The target is a GRAM domain-containing protein from Bacteroidota: MNKYLEQLLEIEIIAKSEPASMLHADNKRCNGRLILSGKRLLFICNGNENPEIDIDLDTINALAHESQFVDHNILTINYLQYETARFTVIDYDSWEIAIEHQRMTPHISAPSFLN

The starting design is a 68-residue minibinder: QLREVGEFEIDSQEEAREFTRALLRAIDSGELPDDTGFYVYQPSDSGTPYRLRFTARAAPVVERRKNQ

Predicted complex (target, then binder):
């Protein structure tokens, strides 16, 4: 198993995990796995040991469903002040529901202490 | 095709962590297909059992245009 995932799984509960593709500017893309916990959304390209992206759920400003050409299920995430990430997923609606659930009710990843 | 092929009830947060860890290991080892997906949630407010669903690859196309 990916060493980064091994360490994460010691402390975080995975709420959703599916194959996906990350879309970069310039039509580059990598196939990999999109993984949601109660704290973060991360994407790991196949064969890589480090995540391509690690998005803190608390920094997400908006989710958008996009369609472009042959890609009808693009999950677009605006996060931080000016960052955007795009993924081709199997079903946009299922990912939106899962992410929104974690952001609104973080029962799966609730910390053991108050901050 | 995205499908719910099974659903499991999980009694605690610790068991959810252990089960999802085991699923990811099984995918990595080839015991489960590498296109295996899963989703874990609590059906009601806090303190209720967790449920885990497998999501099959390749969703049916019936409701893919929901968000306009």
């Amino acid at each position: 198993m990916n060493k980064y995932l091994e360490q994460l799984l010691e402390i975080e509960i995975i709420a959703k995990s599916e194959p996906a593709s990350m879309l970069h500017a310039d039509n580059k893309r990598c196939n990999g796995r999109l993984i949601l916990s109660g704290k973060r959304l991360l994407f790991i390209c196949n064969g890589n040991e480090n995540p391509e992206i690690d998005i803190d759920l608390d920094t997400i400003n908006a989710l958008a469903h996009e369609s472009q050409f042959v890609d009808h299920n693009i999950l677009t995430i605006n996060y931080l002040q000016y960052e955007t990430a795009r993924f081709t997923v199997i079903d946009y609606d299922s990912w939106e529901i899962a992410i929104e659930h974690q952001r609104m009710t973080p029962h799966i990843s609730a910390p053991s202490f108050l901050n | 095709q995205l499908r719910e092929v099974g659903e499991f009830e999980i009694d605690s947060q610790e068991e959810a962590r252990e089960f999802t860890r085991a699923l990811l290991r099984a995918i990595d080892s080839g015991e489960l297909p590498d296109d295996t997906g899963f989703y874990v949630y609590q059906p009601s407010d806090s303190g209720t059992p967790y449920r885990l669903r497998f999501t099959a690859r390749a969703a049916p196309v019936v409701e893919r245009r929901k968000n306009q």

The site spans the target's N-terminal helix (L5, L9, E10), a loop (I13, I14), the following strand (A15 to E18) and nearby R33. The binder lays its first helix across this largely hydrophobic surface and pairs its second strand with the target's.

Every structure and outcome here is computed rather than measured, with each swap's effect inferred from a predicted complex. Each candidate is compared with the template, the best design so far.

Problem: Does the D28N+Y41L candidate hold onto the target as well as before?

Solution: No, it is predicted to hold less well. Binder D28, on the first helix, hydrogen-bonds to the backbone of target M1, while strand residue Y41 has no lasting contact. The candidate's placement is too uncertain to blame either swap.

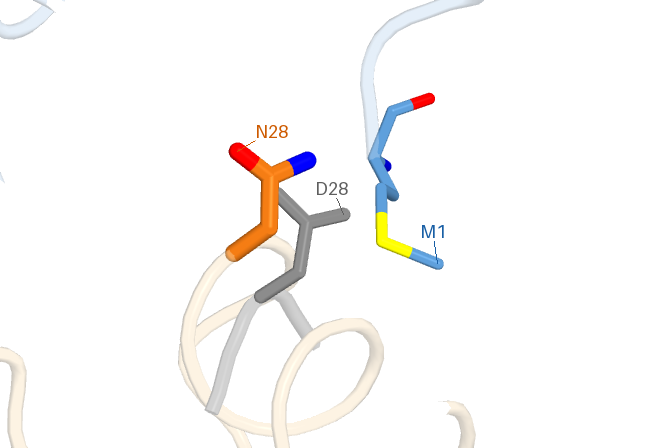
D28N beside target M1, with the old side chain gray, the new one orange and the target blue. Here and below, any dashes link polar atoms that lie close in one sampled model; the description keeps to bonds found in a majority of the models.

Problem: If S46M+R57E were the only difference from the template, would binding remain the same?

Solution: Yes, roughly, in the prediction. Both loop positions lie outside the main interface, and E57 only grazes target I90, which may explain why reversing its charge matters little. The template stays.

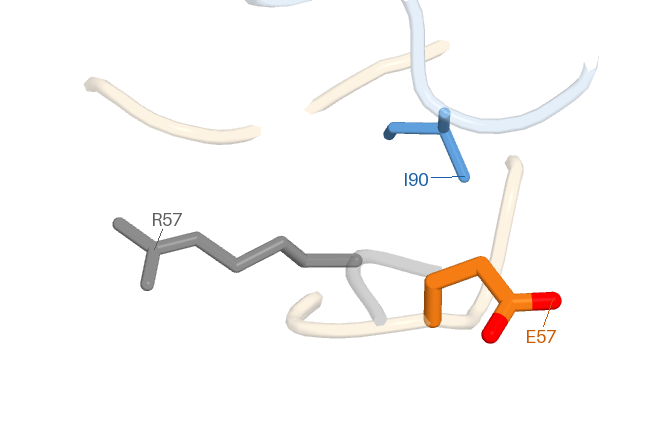
R57E near target I90.

Problem: Does F38M+Y41R do anything to binding?

Solution: Yes, it weakens predicted binding. Binder F38 rests against target I14 and S17 and pairs with the S17 backbone. Flexible methionine may replace its flat ring poorly, but position 41 changes too, and no reliable pose emerges.

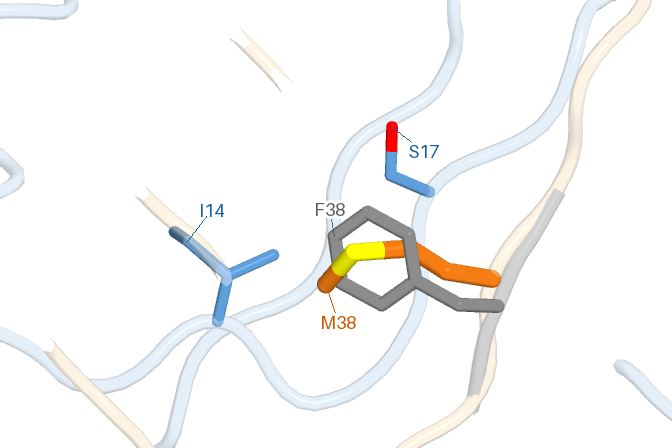
F38M with target I14 and S17.

Problem: Does D34A+V40L keep the template's grip?

Solution: Yes, and the predicted grip improves, making this the new template. Binder loop position 34 keeps its backbone hydrogen bond to target R33. L40 retains the strand pairing with target A15 and now nestles against it too. Leucine's longer reach may help, though neither swap is tested alone.

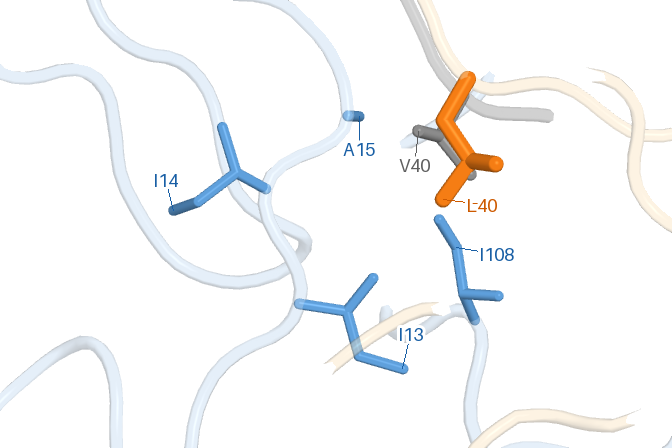
V40L with target I13, I14, A15 and I108.

Problem: With T20S+T55V+R57Q, would binding stay the same?

Solution: No, it is expected to decrease. Binder S20 still meets target I14, and Q57 remains peripheral. Valine at strand position 55 lacks threonine's hydroxyl and loses the hydrogen bond to target E18, a possible cost that a new bond from the binder's Q42 backbone to target H101 does not offset.

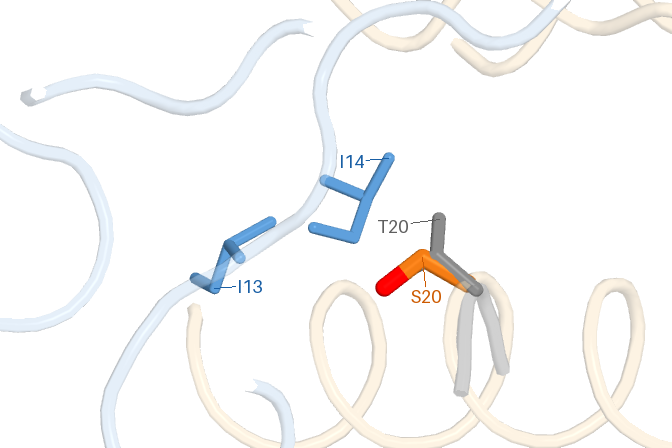
T20S beside target I13 and I14.

Problem: Does A16V+A34P+Q42H affect binding at all?

Solution: Yes, modelled binding weakens. The swapped positions keep their contacts, including P34's backbone bond to target R33, but binder T55 loses target E18. Branched valine in the helix or rigid proline in the loop may shift the fit.

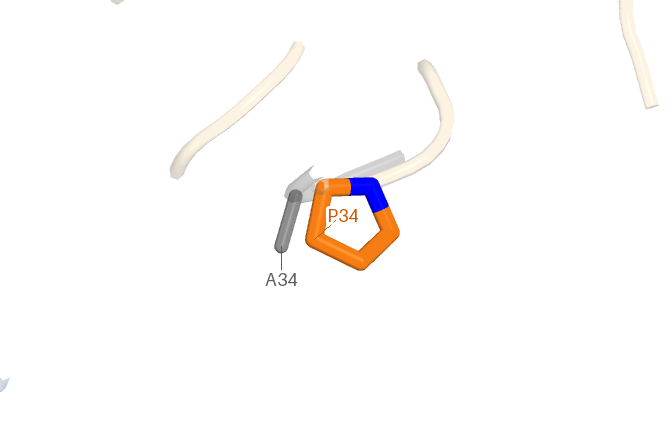
A34P, with no target residue close enough to draw.

Problem: Does R17G+L24F+F38Q hold on as well as the template?

Solution: No, its predicted hold is weaker. On the binder's helix, glycine gives up R17's contacts along target E10 to I13, while F24 shifts from target L9 and I14 to M1, L5 and R33. Q38 keeps the strand pairing but loses the ring's packing. These losses could mask any benefit from F24.

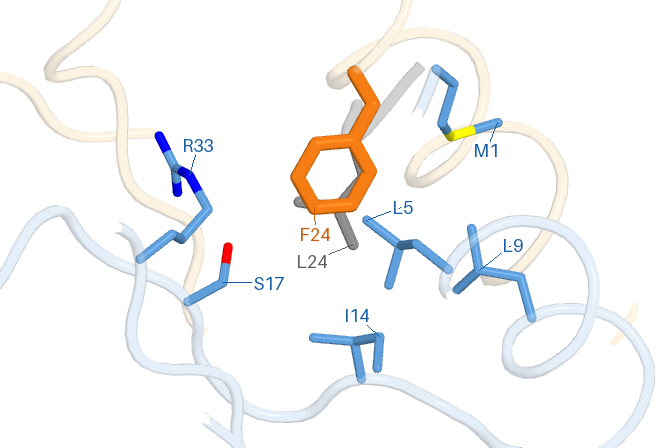
L24F among target M1, L5, L9, I14, S17 and R33.

Problem: If only D28H+G47F were changed, would binding be unaltered?

Solution: No, computed binding falls. Binder H28 preserves the contacts with target M1, and loop residue F47 finds no stable partner. Binder T55 loses its bond to target E18, but the local contacts offer no clear explanation.

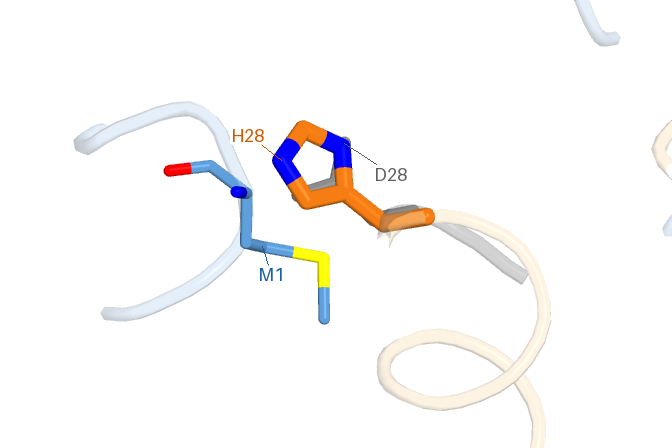
D28H beside target M1.

Problem: Does Q13W+F38A make any difference?

Solution: Yes, predicted binding weakens greatly. Binder Q13, on the helix, lies against target I13 and I108, where tryptophan may be too bulky, while alanine removes the ring covering target I14. With no trustworthy pose, both explanations remain guesses.

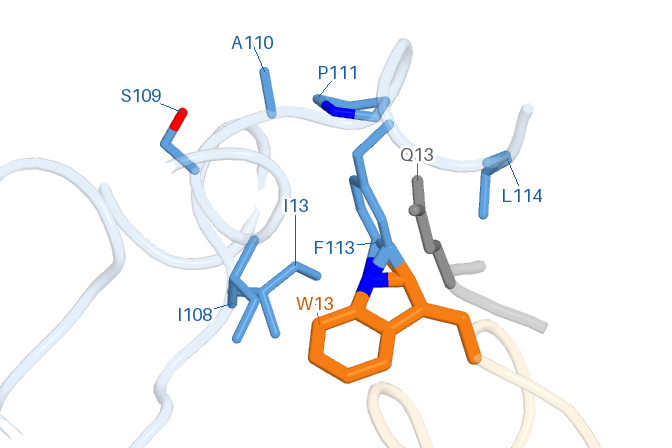
Q13W near target I13, I108 and P111.

Problem: Does L40I+Q42M+S44T hold the target as firmly as before?

Solution: No, less firmly in the prediction. The loop swaps at 42 and 44 change little. Binder I40 keeps the backbone pairing but loses the packing against target A15, and binder Y39 leaves target A98. Isoleucine branches close to the backbone, like the original valine, so shape may matter here.

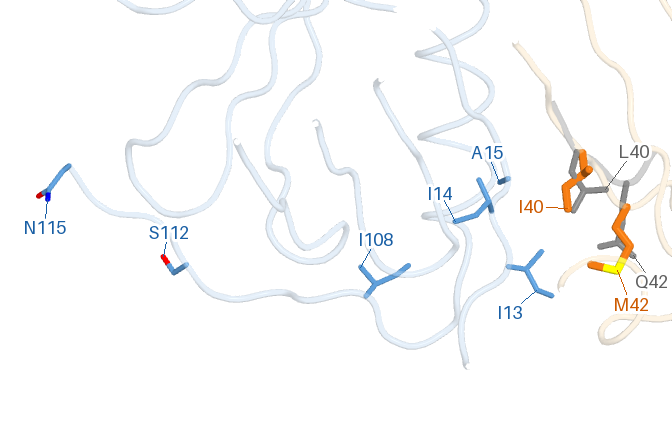
L40I+Q42M with target I14, A15 and I108.

Problem: With L40S+Q42D+S44G, would binding remain the same?

Solution: No, it is predicted to drop. Small, polar S40 also keeps the pairing without packing against target A15. Binder Y39 again loses target A98, and D42 leaves target H101. Backbone pairing alone seems insufficient, though the loop swaps may contribute.

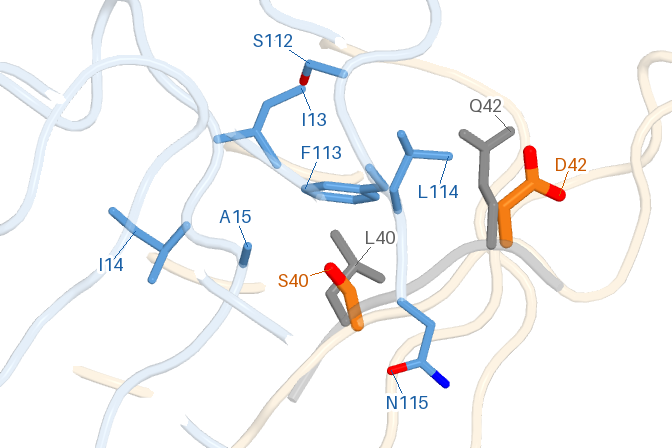
L40S+Q42D with target I13, I14 and A15.

Problem: Does Q13D+P49L do anything to binding?

Solution: Yes, it strengthens predicted binding, and this becomes the template. Shorter D13 stays against target I13 but no longer reaches target I108, and binder T20 gains a hydrogen bond to the target's I14 backbone. L49 makes no lasting contact, though replacing proline could favor its strand. The contacts do not settle which swap helps.

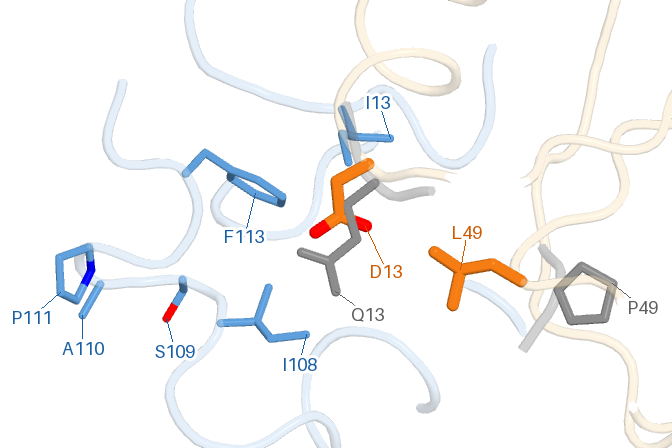
Q13D+P49L, with target I13, I108 and P111.

Problem: Does T20A+L24F+G37S hold on as well as the template?

Solution: Yes, and better in the prediction, so all three swaps carry forward. Binder F24 spreads across target M1, L5, L9, S17, R33 and I35, a largely nonpolar surface suited to a ring. A20 loses its hydrogen bond but still touches target I14, and S37 settles against target E18. The salt bridge from binder R21 to target E10 disappears, so added packing may outweigh lost polar contacts.

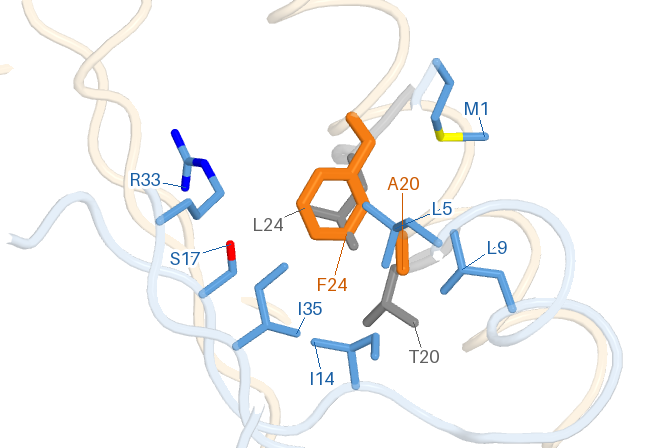
L24F+T20A with target L5, L9, I14 and I35.

Problem: If V5I+E9D+F24L were the only difference, would binding remain the same?

Solution: Yes, about the same in the prediction, and the template stays. Binder strand positions 5 and 9 sit away from the target. L24 retains only target M1, while binder R21 gains a salt bridge to target E6. Perhaps that compensates, but the ring cannot be given sole credit for the previous gain.

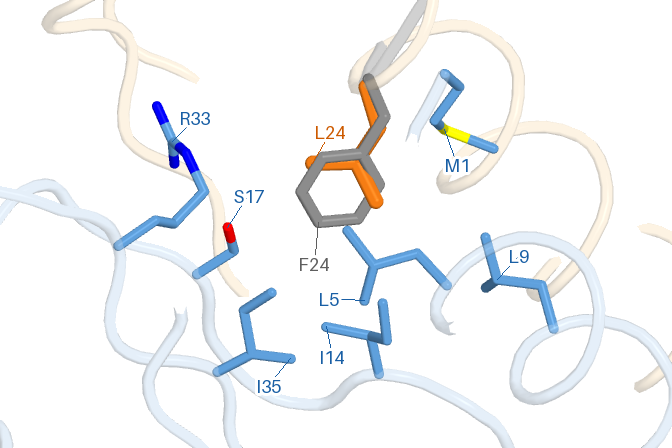
F24L among target M1, L5, L9 and I35.

Problem: Does Q1N+N67A change binding at all?

Solution: Not really, it is predicted to be neutral. Both positions lie at the binder's ends, without persistent target contacts before or after. The template is kept.

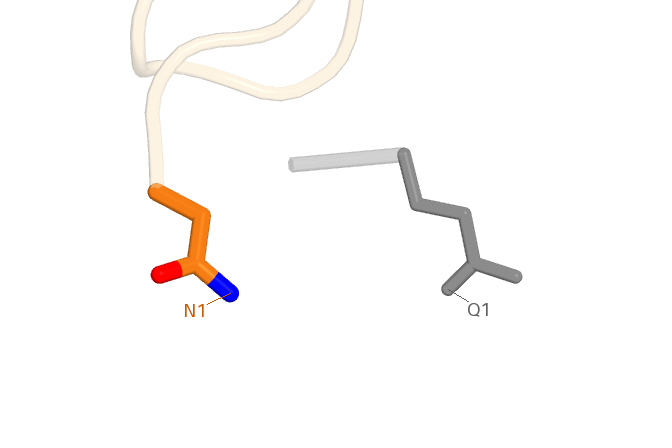
Q1N, with the old binder laid onto the new pose and no target residue close enough to draw.

Problem: Does A16I+A20I+I27V hold on as well as before?

Solution: No, its predicted hold is far weaker. Binder I16 and I20 still meet target I13 and I14, and V27 still brushes target R33. But binder R17 loses target I11 and E12, and binder F24 loses target R33. Bulky, branched side chains at 16 and 20 may keep the helix from seating properly.

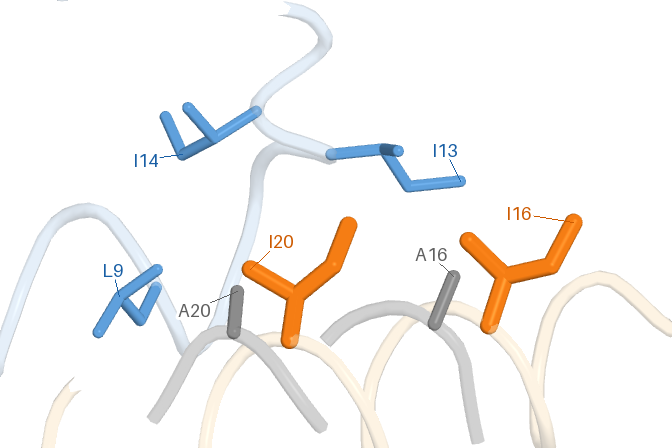
A20I+A16I with target L9, I13 and I14.

The best design carries Q13D+T20A+L24F+D34A+G37S+V40L+P49L, and is predicted to bind far better than the start, with a confidently modelled interface: QLREVGEFEIDSDEEAREFARALFRAIDSGELPADTSFYLYQPSDSGTLYRLRFTARAAPVVERRKNQ

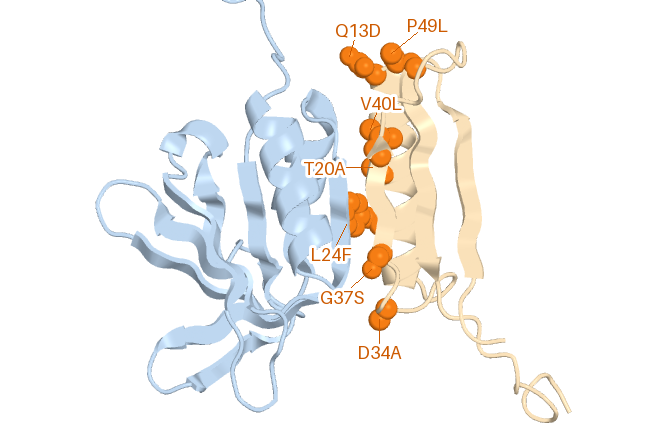
The final complex, target pale blue and binder pale orange, with side chains that differ from the start as orange spheres.

What does this target want? Since the swaps come in groups, each preference is an inference. The predictions favor a closely seated helix, with alanine at binder positions 16 and 20 facing target I13 and I14, a short aspartate at 13, and a long arginine at 17 lying along the target's loop. Position 24 suits a hydrophobic side chain, phenylalanine or leucine. The helix also retains R21 against target L9, R25 pairing with target E6, and D28 bonding to the target's M1 backbone.

Beside it, the predictions favor a strand paired with target A15 and S17, carrying an aromatic ring at 38 and leucine at 40, while the backbone at 34 and 36 holds target R33. They disfavor added bulk at 13, 16 and 20, stripping the side chains from 17 or 38, and small or beta-branched residues at 40.